The target was a DUF1507 family protein from Bacillaceae.

Target sequence: MEEANVGIKARALNLLRNEANKIEYLLIVQKEKMEVPTRPMYEEILNTHIFGLSKTIDFVIRLKLVSESEGKEILLELERKLYKHINVS

Starting antibody Fv, numbered sequentially along each chain: VH: QVQLVESGGGSVQPGRSLRLSCEASGFTFSFSSMHWVRQPPGKGLEWVSSIGPFLDITAYADSVKGRFTISRDNARNSLYLQMNSLRLEDTAFYYCAKVRSPGSFLSMDLDYWGQGTLVTVSS VL: QSVLTQPPSASGTPGQRVTISCSGSSSNIGDLLVYWYQQLPGTAPKLLIYRNNNRPSGVPDRFSGSRSGTSASLAISGLRSEDEADYYCAARDLDSDLTAVFGTGTKVTVL

This is the structural model for those sequences.
């Protein structure tokens, strides 16, 4: 029972991190494609996926599978990574 | 068209409380991080607190941690700062400011600022 | 608590180039992005530079920013009388768990 509970929580964290990694990858692809100055569209794409991830994280927190601090850190870690890629002028 | 209007400032004695409000319009408030930044009269800017658009992520300056609470009400397009246990050094103009980069907590591109509300703490 | 240190003042004559330094640490300038603000007398601050070297719409290209190591710099080329203002750098500080810091401020005087 306790080991199964730990396994599910670890899987939940892994799935959330995988979703964050997909968003980072999407940004890399979009950055390479956006040689045309369409920055408002780029930012809109970003906040849609960040919003979606935040809702999924909130759901998993409410299920008690992930703590609030763990969920916040996933979103913040993603944002730190996006800073390395968002050097748009 | 973007507008931020602070209110709730005033004169209080040390140890008392005030609540500041910031009413926002002209942008999607629920996707913007918001900041409180203060400036003592004749002095420099001092960051006070930030609140992100998602997951109730907040941060506070060490000087206010445990005394001040930032919050937001997205349905009312409002930002708040509850200031408890006020001290003489909290005397300042308090600005609310919005982050330009939607969805970002860490970004500090504060592109619109209110005109400020004065808080005076004196005995 | 972190400090971003700026010179208290800088000056130049019209047409000159003025630079303003902002000295920080590896946890703020070295790891994160730097922002610059202009504050004209009696007004709220205005965003001048974001993410080290980007200008928002409406900021003239004579304002430029750079970062090297734990220091950042704002340059004002072609100095004009309307540039007389206070200038602040800003960044987040990783050592203070995502807290933010404004620099000590620099008053620019046009002679």
């Amino acid at each position: 029972m306790e080991e199964a509970n730990v396994g599910i929580k670890a899987r939940a964290l892994n799935l959330l991190r995988n979703e964050a990694n997909k968003i980072e990858y999407l940004l890399i692809v979009q950055k390479e494609k956006m040689e045309v100055p369409t920055r408002p569209m780029y930012e809109e794409i970003l906040n849609t996926h960040i919003f979606g991830l935040s809702k999924t994280i909130d759901f998993v927190i409410r299920l008690k599978l992930v703590s609030e601090s763990e969920g916040k850190e996933i979103l913040l870690e993603l944002e730190r990574k996006l800073y390395k890629h968002i050097n748009v002028s | 068209q973007v507008q931020l209007v602070e209110s709730g400032g005033g004169s209080v004695q040390p140890g008392r409380s005030l609540r500041l409000s910031c009413e926002a319009s002209g942008f999607t408030f629920s996707f913007s991080s918001m900041h409180w930044v203060r400036q003592p009269p004749g002095k420099g800017l001092e960051w006070v607190s930030s609140i992100g658009p998602f997951l109730d992520i907040t941060a506070y300056a060490d000087s206010v941690k445990g005394r001040f609470t930032i919050s937001r009400d997205n349905a009312r397009n409002s930002l708040y700062l509850q200031m408890n246990s006020l001290r003489l050094e909290d005397t300042a103009f308090y600005y609310c400011a919005k982050v330009r980069s939607p969805g970002s907590f860490l970004s500090m591109d504060l592109d619109y600022w209110g005109q400020g509300t004065l808080v005076t703490v004196s005995s | 608590q972190s400090v971003l240190t700026q010179p208290p003042s800088a000056s130049g004559t019209p047409g000159q180039r003025v630079t303003i330094s902002c000295s920080g640490s590896s946890s703020n300038i070295g790891d994160l992005l730097v922002y610059w603000y202009q504050q004209l007398p009696g007004t709220a601050p205005k965003l001048l530079i974001y993410r080290n070297n980007n200008r928002p719409s409406g900021v003239p290209d004579r304002f430029s920013g750079s970062r090297s190591g734990t220091s950042a710099s704002l340059a004002i080329s072609g100095l004009r009388s309307e540039d007389e203002a206070d200038y602040y750098c800003a960044a987040r500080d990783l050592d203070s768990d995502l807290t933010a810091v404004f620099g000590t401020g620099t008053k620019v005087t046009v002679l």

All structures and binding outcomes described here were predicted by computation, and none was measured in an assay.

The first design carried VH Gly103Glu in CDR-H3, where the glycine had grazed target Ile50. The mutation was predicted to weaken binding severely and was dropped. The antibody could no longer be placed reliably on the target, perhaps because the loop needed the small size or backbone freedom of glycine.

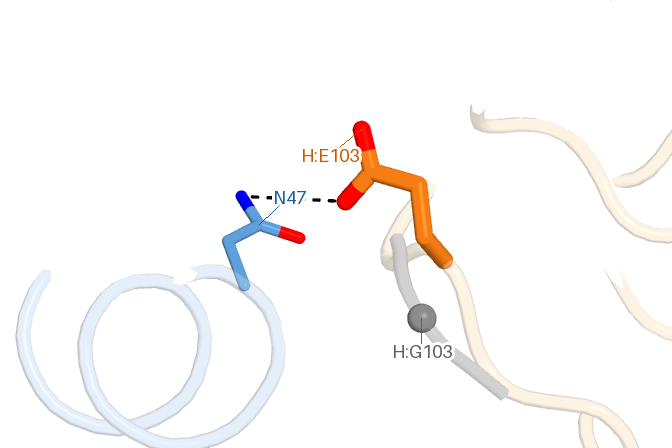
VH Gly103Glu beside target Asn47, with the old side chain in gray, the new one in orange and target residues in blue. Throughout, dashed lines are the polar contacts of just the one model drawn; the text counts only contacts that most of the models share.

VL Asn54Tyr changed a CDR-L2 residue that had no consistent contact with the target. Predicted binding was essentially unchanged, so the starting design remained in place. The tyrosine rested against target Arg39, but this added contact apparently brought little net benefit.

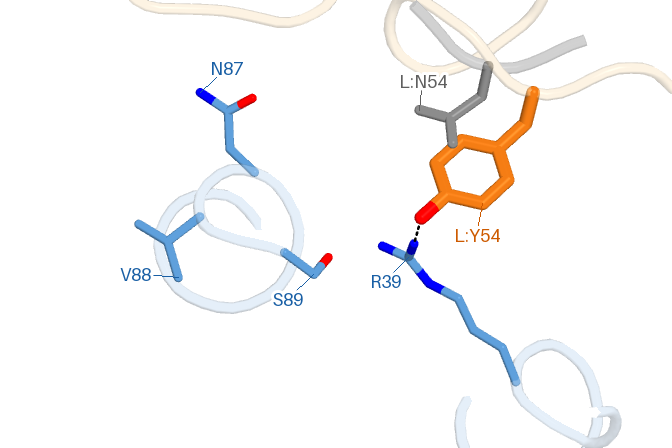
VL Asn54Tyr with target Arg39, Asn87, Val88 and Ser89.

In CDR-H1, VH Phe31Asn replaced a ring that lay against target Phe51. This design was predicted to impair binding and was set aside. The asparagine still met Phe51, and new contacts included a hydrogen bond from VL Tyr50 to target Glu43, but VH Leu55 lost target Leu75. A polar amide was probably a poorer partner for Phe51 than a nonpolar ring.

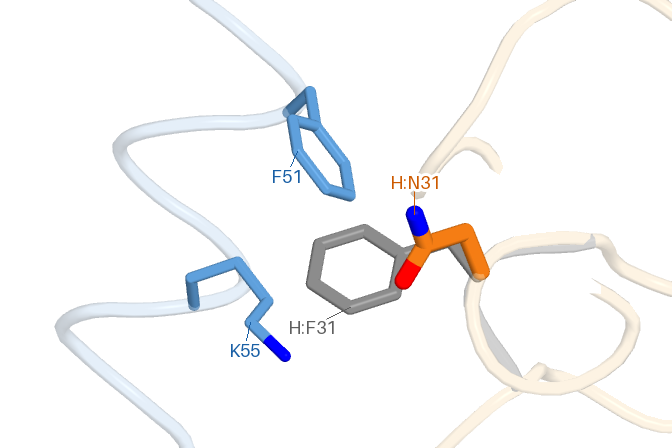
VH Phe31Asn near target Phe51 and Lys55, with the old binder superimposed on the new pose.

VH Asp56Gly removed a CDR-H2 side chain that only brushed target Lys72. Binding was predicted to be much weaker, and the aspartate was kept. No dependable pose emerged, and so slight a contact did not explain the loss; glycine may have loosened a loop whose neighboring residues pressed against the target.

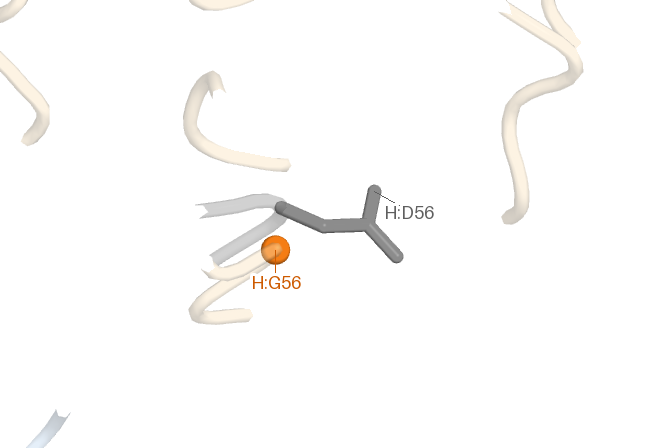
VH Asp56Gly, with no target residue near enough to be shown.

At the next position, VH Ile57Gly removed a side chain that sat against target Lys72 and Leu76. The mutation was predicted to impair binding greatly and was discarded. The modelled complex became uncertain. Glycine presumably left the leucine and the hydrocarbon stretch of the lysine uncovered, while also making CDR-H2 more flexible.

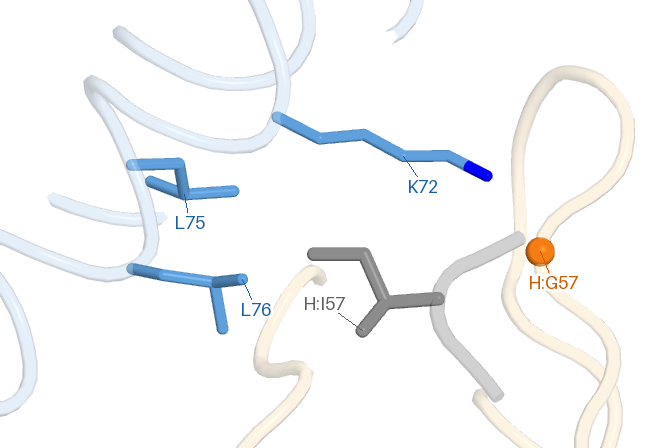
VH Ile57Gly with target Lys72, Leu75 and Leu76.

VH Phe54Tyr added a hydroxyl to the CDR-H2 ring that contacted target Ile50, Phe51 and Ser54. Predicted to strengthen binding, this became the best design so far. The tyrosine preserved that packing and formed a hydrogen bond to target Asn47. It likely suited the site because the ring still covered a largely nonpolar helical surface while the hydroxyl reached a polar partner at its edge.

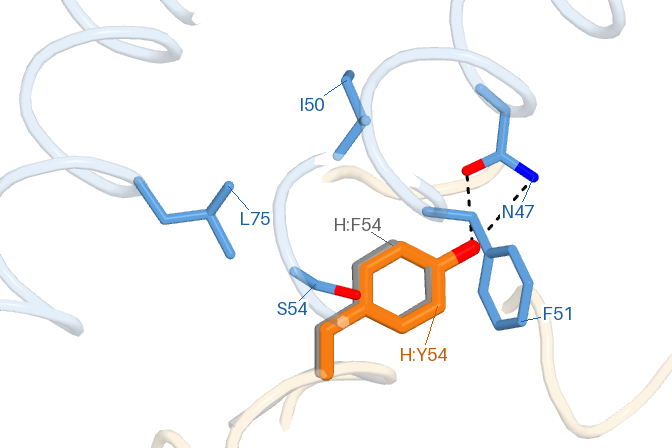
VH Phe54Tyr among target Asn47, Ile50, Phe51, Ser54 and Leu75.

On that background, the next design combined VH Leu55Glu in CDR-H2 with VH Arg100Leu in CDR-H3. The leucine had nestled among target Ile57, Asp58, Lys72 and Leu75, and the arginine had formed a salt bridge with target Glu43. Together the mutations were predicted to weaken binding sharply, and neither was retained. No reliable pose was found. Placing a carboxylate near Asp58 and removing the salt bridge were both plausible causes, but their effects could not be separated.

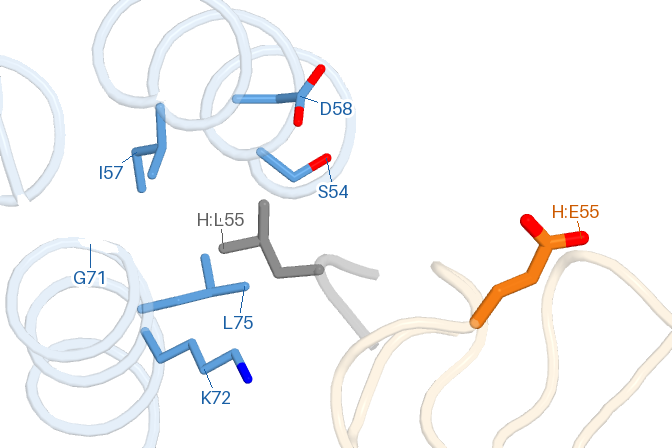
VH Leu55Glu superimposed on the earlier pose, with target Ile57, Asp58, Lys72 and Leu75.

VH Met108Lys altered a CDR-H3 residue with no lasting target contact. It was predicted to impair binding severely, so the methionine stayed. The lysine did not engage the target either, but contacts shifted elsewhere: VH Tyr54 lost its hydrogen bond to target Asn47, while VL Arg92 and VL Asp97 met target Tyr83 and Arg80, respectively. The charge may have disturbed packing within the antibody that positioned its loops.

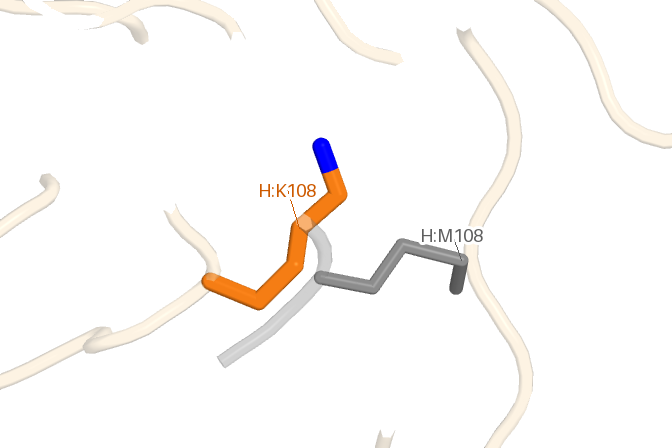
VH Met108Lys, with no target residue close enough to appear.

VH Leu106Tyr replaced a CDR-H3 leucine that lay against target Glu79, Arg80 and Tyr83 and hydrogen-bonded to Glu79 through its backbone. Predicted binding was far weaker, and the design was abandoned. The tyrosine reached target Leu76 and hydrogen-bonded to Arg80, but both the backbone bond and the bond from VH Ser104 to Glu79 disappeared. The bulkier ring probably shifted the loop at a cost that its new contacts did not repay.

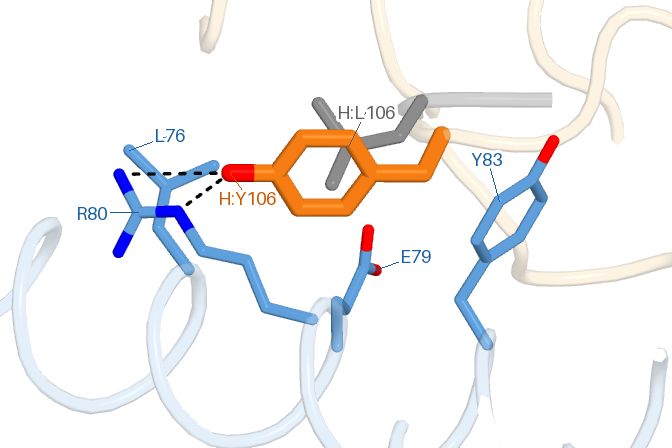
VH Leu106Tyr with target Leu76, Glu79, Arg80 and Tyr83.

VH Leu55Ile exchanged the leucine contacting target Ile57, Asp58, Lys72 and Leu75 for its isomer. The exchange was predicted to weaken binding greatly and was not carried forward. The antibody's placement became uncertain. Since size and hydrophobicity were conserved, shape was the likely cause: isoleucine branches closer to the backbone and may have fitted poorly between the target helices.

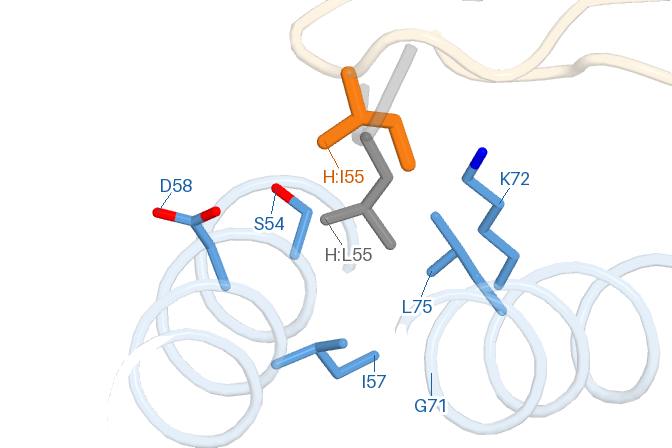
VH Leu55Ile superimposed on the earlier pose, with target Ser54, Ile57, Asp58, Gly71, Lys72 and Leu75.

VH Phe31Tyr modified the CDR-H1 ring, which in the best design so far only skimmed target Asn47. This mutation was predicted to impair binding, and phenylalanine was kept. The new tyrosine settled against target Phe51, while VH Tyr54 lost both its contact with Phe51 and its hydrogen bond to Asn47. The more polar ring may thus have disrupted a better arrangement next to it.

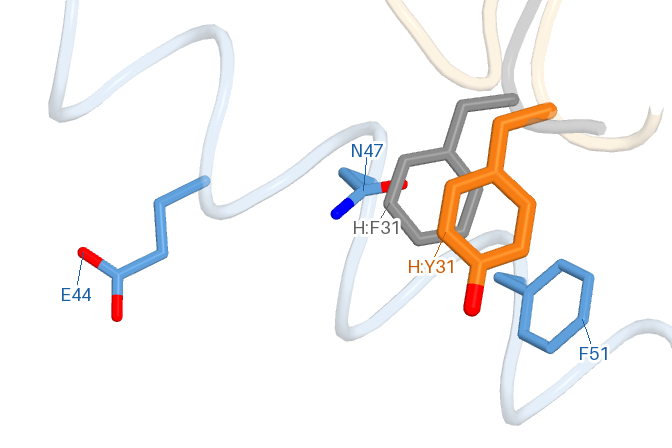
VH Phe31Tyr near target Glu44, Asn47 and Phe51.

In CDR-L1, VL Tyr35Asp replaced a ring in marginal contact with target Tyr83. The mutation was predicted to improve binding and joined VH Phe54Tyr in the best design so far. The aspartate made no persistent target contact, but VH Leu106 now reached target Leu76. Removing the ring may have given CDR-H3 room to settle, although the contacts did not establish this.

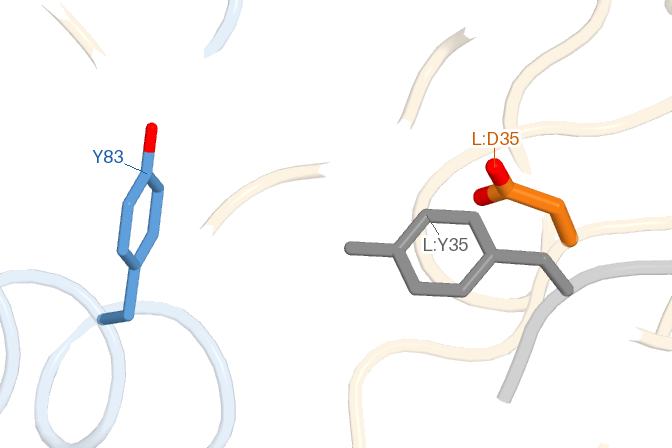
VL Tyr35Asp beside target Tyr83.

The following design paired VH Arg100Ser with VL Asn52Tyr in CDR-L2. The arginine had been salt-bridged to target Glu43, and the asparagine had lightly touched target Asn87. The pair was predicted to weaken binding and was dropped. The serine hydrogen-bonded to target Arg39, the new tyrosine found no stable partner, and VH Tyr54 and VH Gly103 lost their hydrogen bonds to target Asn47. Loss of the salt bridge was a plausible cause, though neither mutation was examined alone.

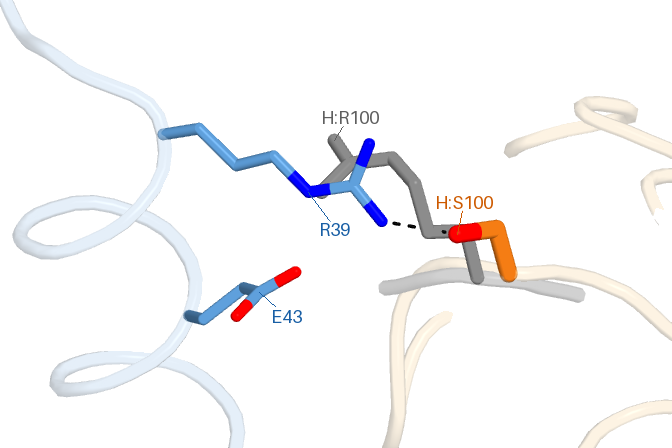
VH Arg100Ser with target Arg39 and Glu43.

VH Leu106Ser shortened the side chain that now spanned target Leu76, Glu79, Arg80 and Tyr83. Binding was predicted to be impaired, so the leucine remained. The serine kept its backbone hydrogen bond and packing with Glu79 but lost the other partners, and VH Ser104 no longer bonded to Glu79. Together with the tyrosine result, this suggested a preference for a medium-sized nonpolar side chain.

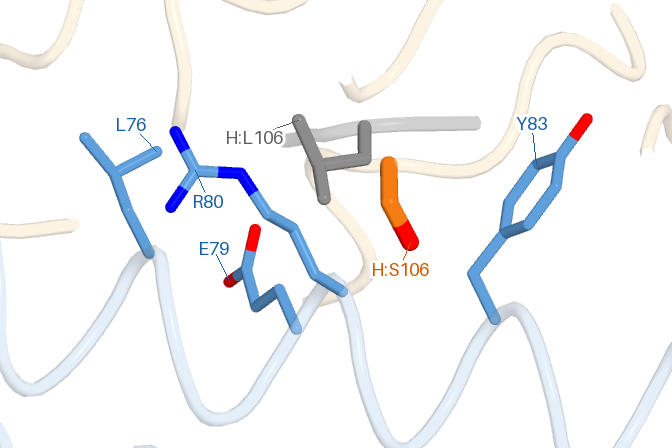
VH Leu106Ser with target Leu76, Glu79, Arg80 and Tyr83.

In CDR-L3, VL Leu94Thr changed a residue whose backbone hydrogen-bonded to target Arg80. It was predicted to leave binding about the same and was not adopted. The threonine kept that bond and met target Tyr83, while VH Leu106 lost target Leu76. The position may have been tolerant because its hydrogen bond did not involve the side chain.

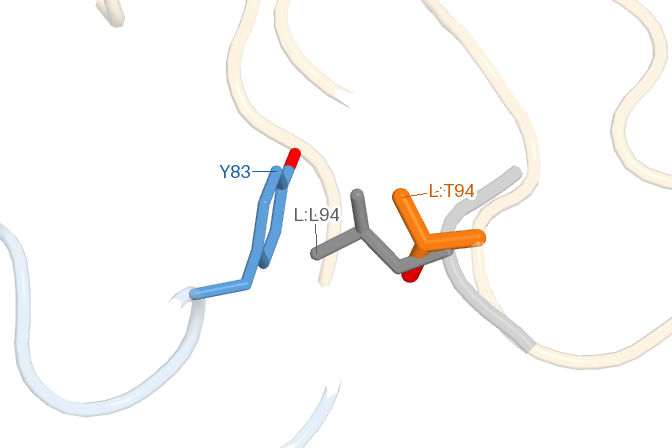
VL Leu94Thr beside target Tyr83.

VH Ser104Gln and VH Ser107Ile were introduced together in CDR-H3. The first serine had hydrogen-bonded to target Glu79 and Tyr83, and the second had leaned against Tyr83. The combination was predicted to strengthen binding, and both mutations were kept. The glutamine only grazed target Leu46, Ile50 and Glu79, and the isoleucine brushed target Tyr83 and Ile86. VL Leu33 gained a backbone hydrogen bond to Tyr83, while VH Leu106 lost target Leu76 and Tyr83. The larger side chains may have covered nonpolar surface better, but the contacts gave no clear explanation, and neither mutation could be credited individually.

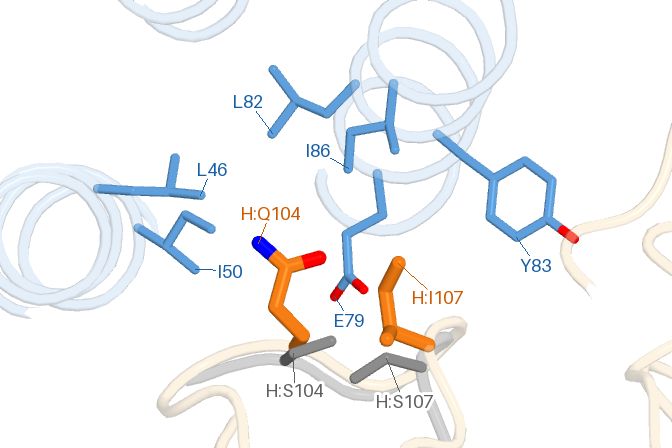
VH Ser104Gln and VH Ser107Ile with target Leu46, Ile50, Glu79, Leu82, Tyr83 and Ile86.

VL Asp95Glu lengthened an acidic CDR-L3 side chain that made glancing contact with target Arg80. Predicted binding hardly changed, and the aspartate was retained. The glutamate had no consistent target partner, and VL Leu94 lost its backbone hydrogen bond to Arg80, suggesting that these contacts contributed little.

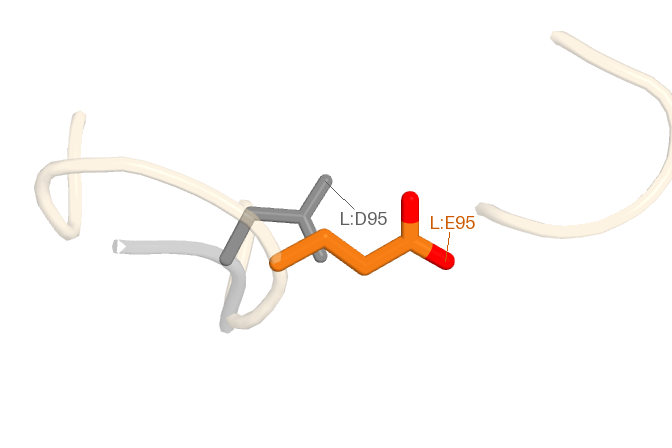
VL Asp95Glu, with no target residue near enough to be drawn.

The best design overall carried VH Phe54Tyr, VH Ser104Gln, VH Ser107Ile and VL Tyr35Asp. Together these mutations were predicted to improve binding greatly over the starting design, and the interface was modelled with confidence.

Final sequence: VH: QVQLVESGGGSVQPGRSLRLSCEASGFTFSFSSMHWVRQPPGKGLEWVSSIGPYLDITAYADSVKGRFTISRDNARNSLYLQMNSLRLEDTAFYYCAKVRSPGQFLIMDLDYWGQGTLVTVSS VL: QSVLTQPPSASGTPGQRVTISCSGSSSNIGDLLVDWYQQLPGTAPKLLIYRNNNRPSGVPDRFSGSRSGTSASLAISGLRSEDEADYYCAARDLDSDLTAVFGTGTKVTVL

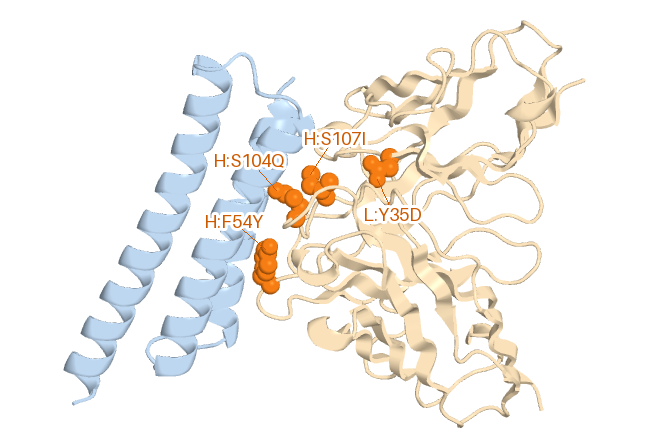
The whole final complex, with the target in pale blue, the binder in pale orange and side chains that differ from the start as orange spheres.

Overall, the predictions favored closely fitted nonpolar side chains on the target helices, bordered by polar contacts. In CDR-H2, this meant tyrosine at VH 54 to cover target Ile50 and Phe51 and bond to Asn47, leucine at VH 55 against target Ile57 and Leu75, and isoleucine at VH 57 against target Lys72 and Leu76. In CDR-H3, they favored glycine at VH 103, bonded through its backbone to target Asn47, and leucine at VH 106, whose backbone joined that of VH Phe105 in bonding to target Glu79. Glutamine at VH 104 and isoleucine at VH 107 were favored as a pair, and aspartate was preferred to tyrosine at VL 35. VH Arg100 and VL Arg51 supplied positive charge to target Glu43, and VL Leu33 covered target Tyr83, Ile86 and Asn87, although their individual contributions were not isolated.

The predictions disfavored glycine at VH 56 or 57, altered branching at VH 55, a bulky aromatic or small polar residue at VH 106, more polar replacements for VH Phe31, glutamate at VH 103 and lysine at VH 108. An added contact did not by itself improve predicted binding; the most readily explained gain came from adding a hydrogen bond while leaving the existing packing intact.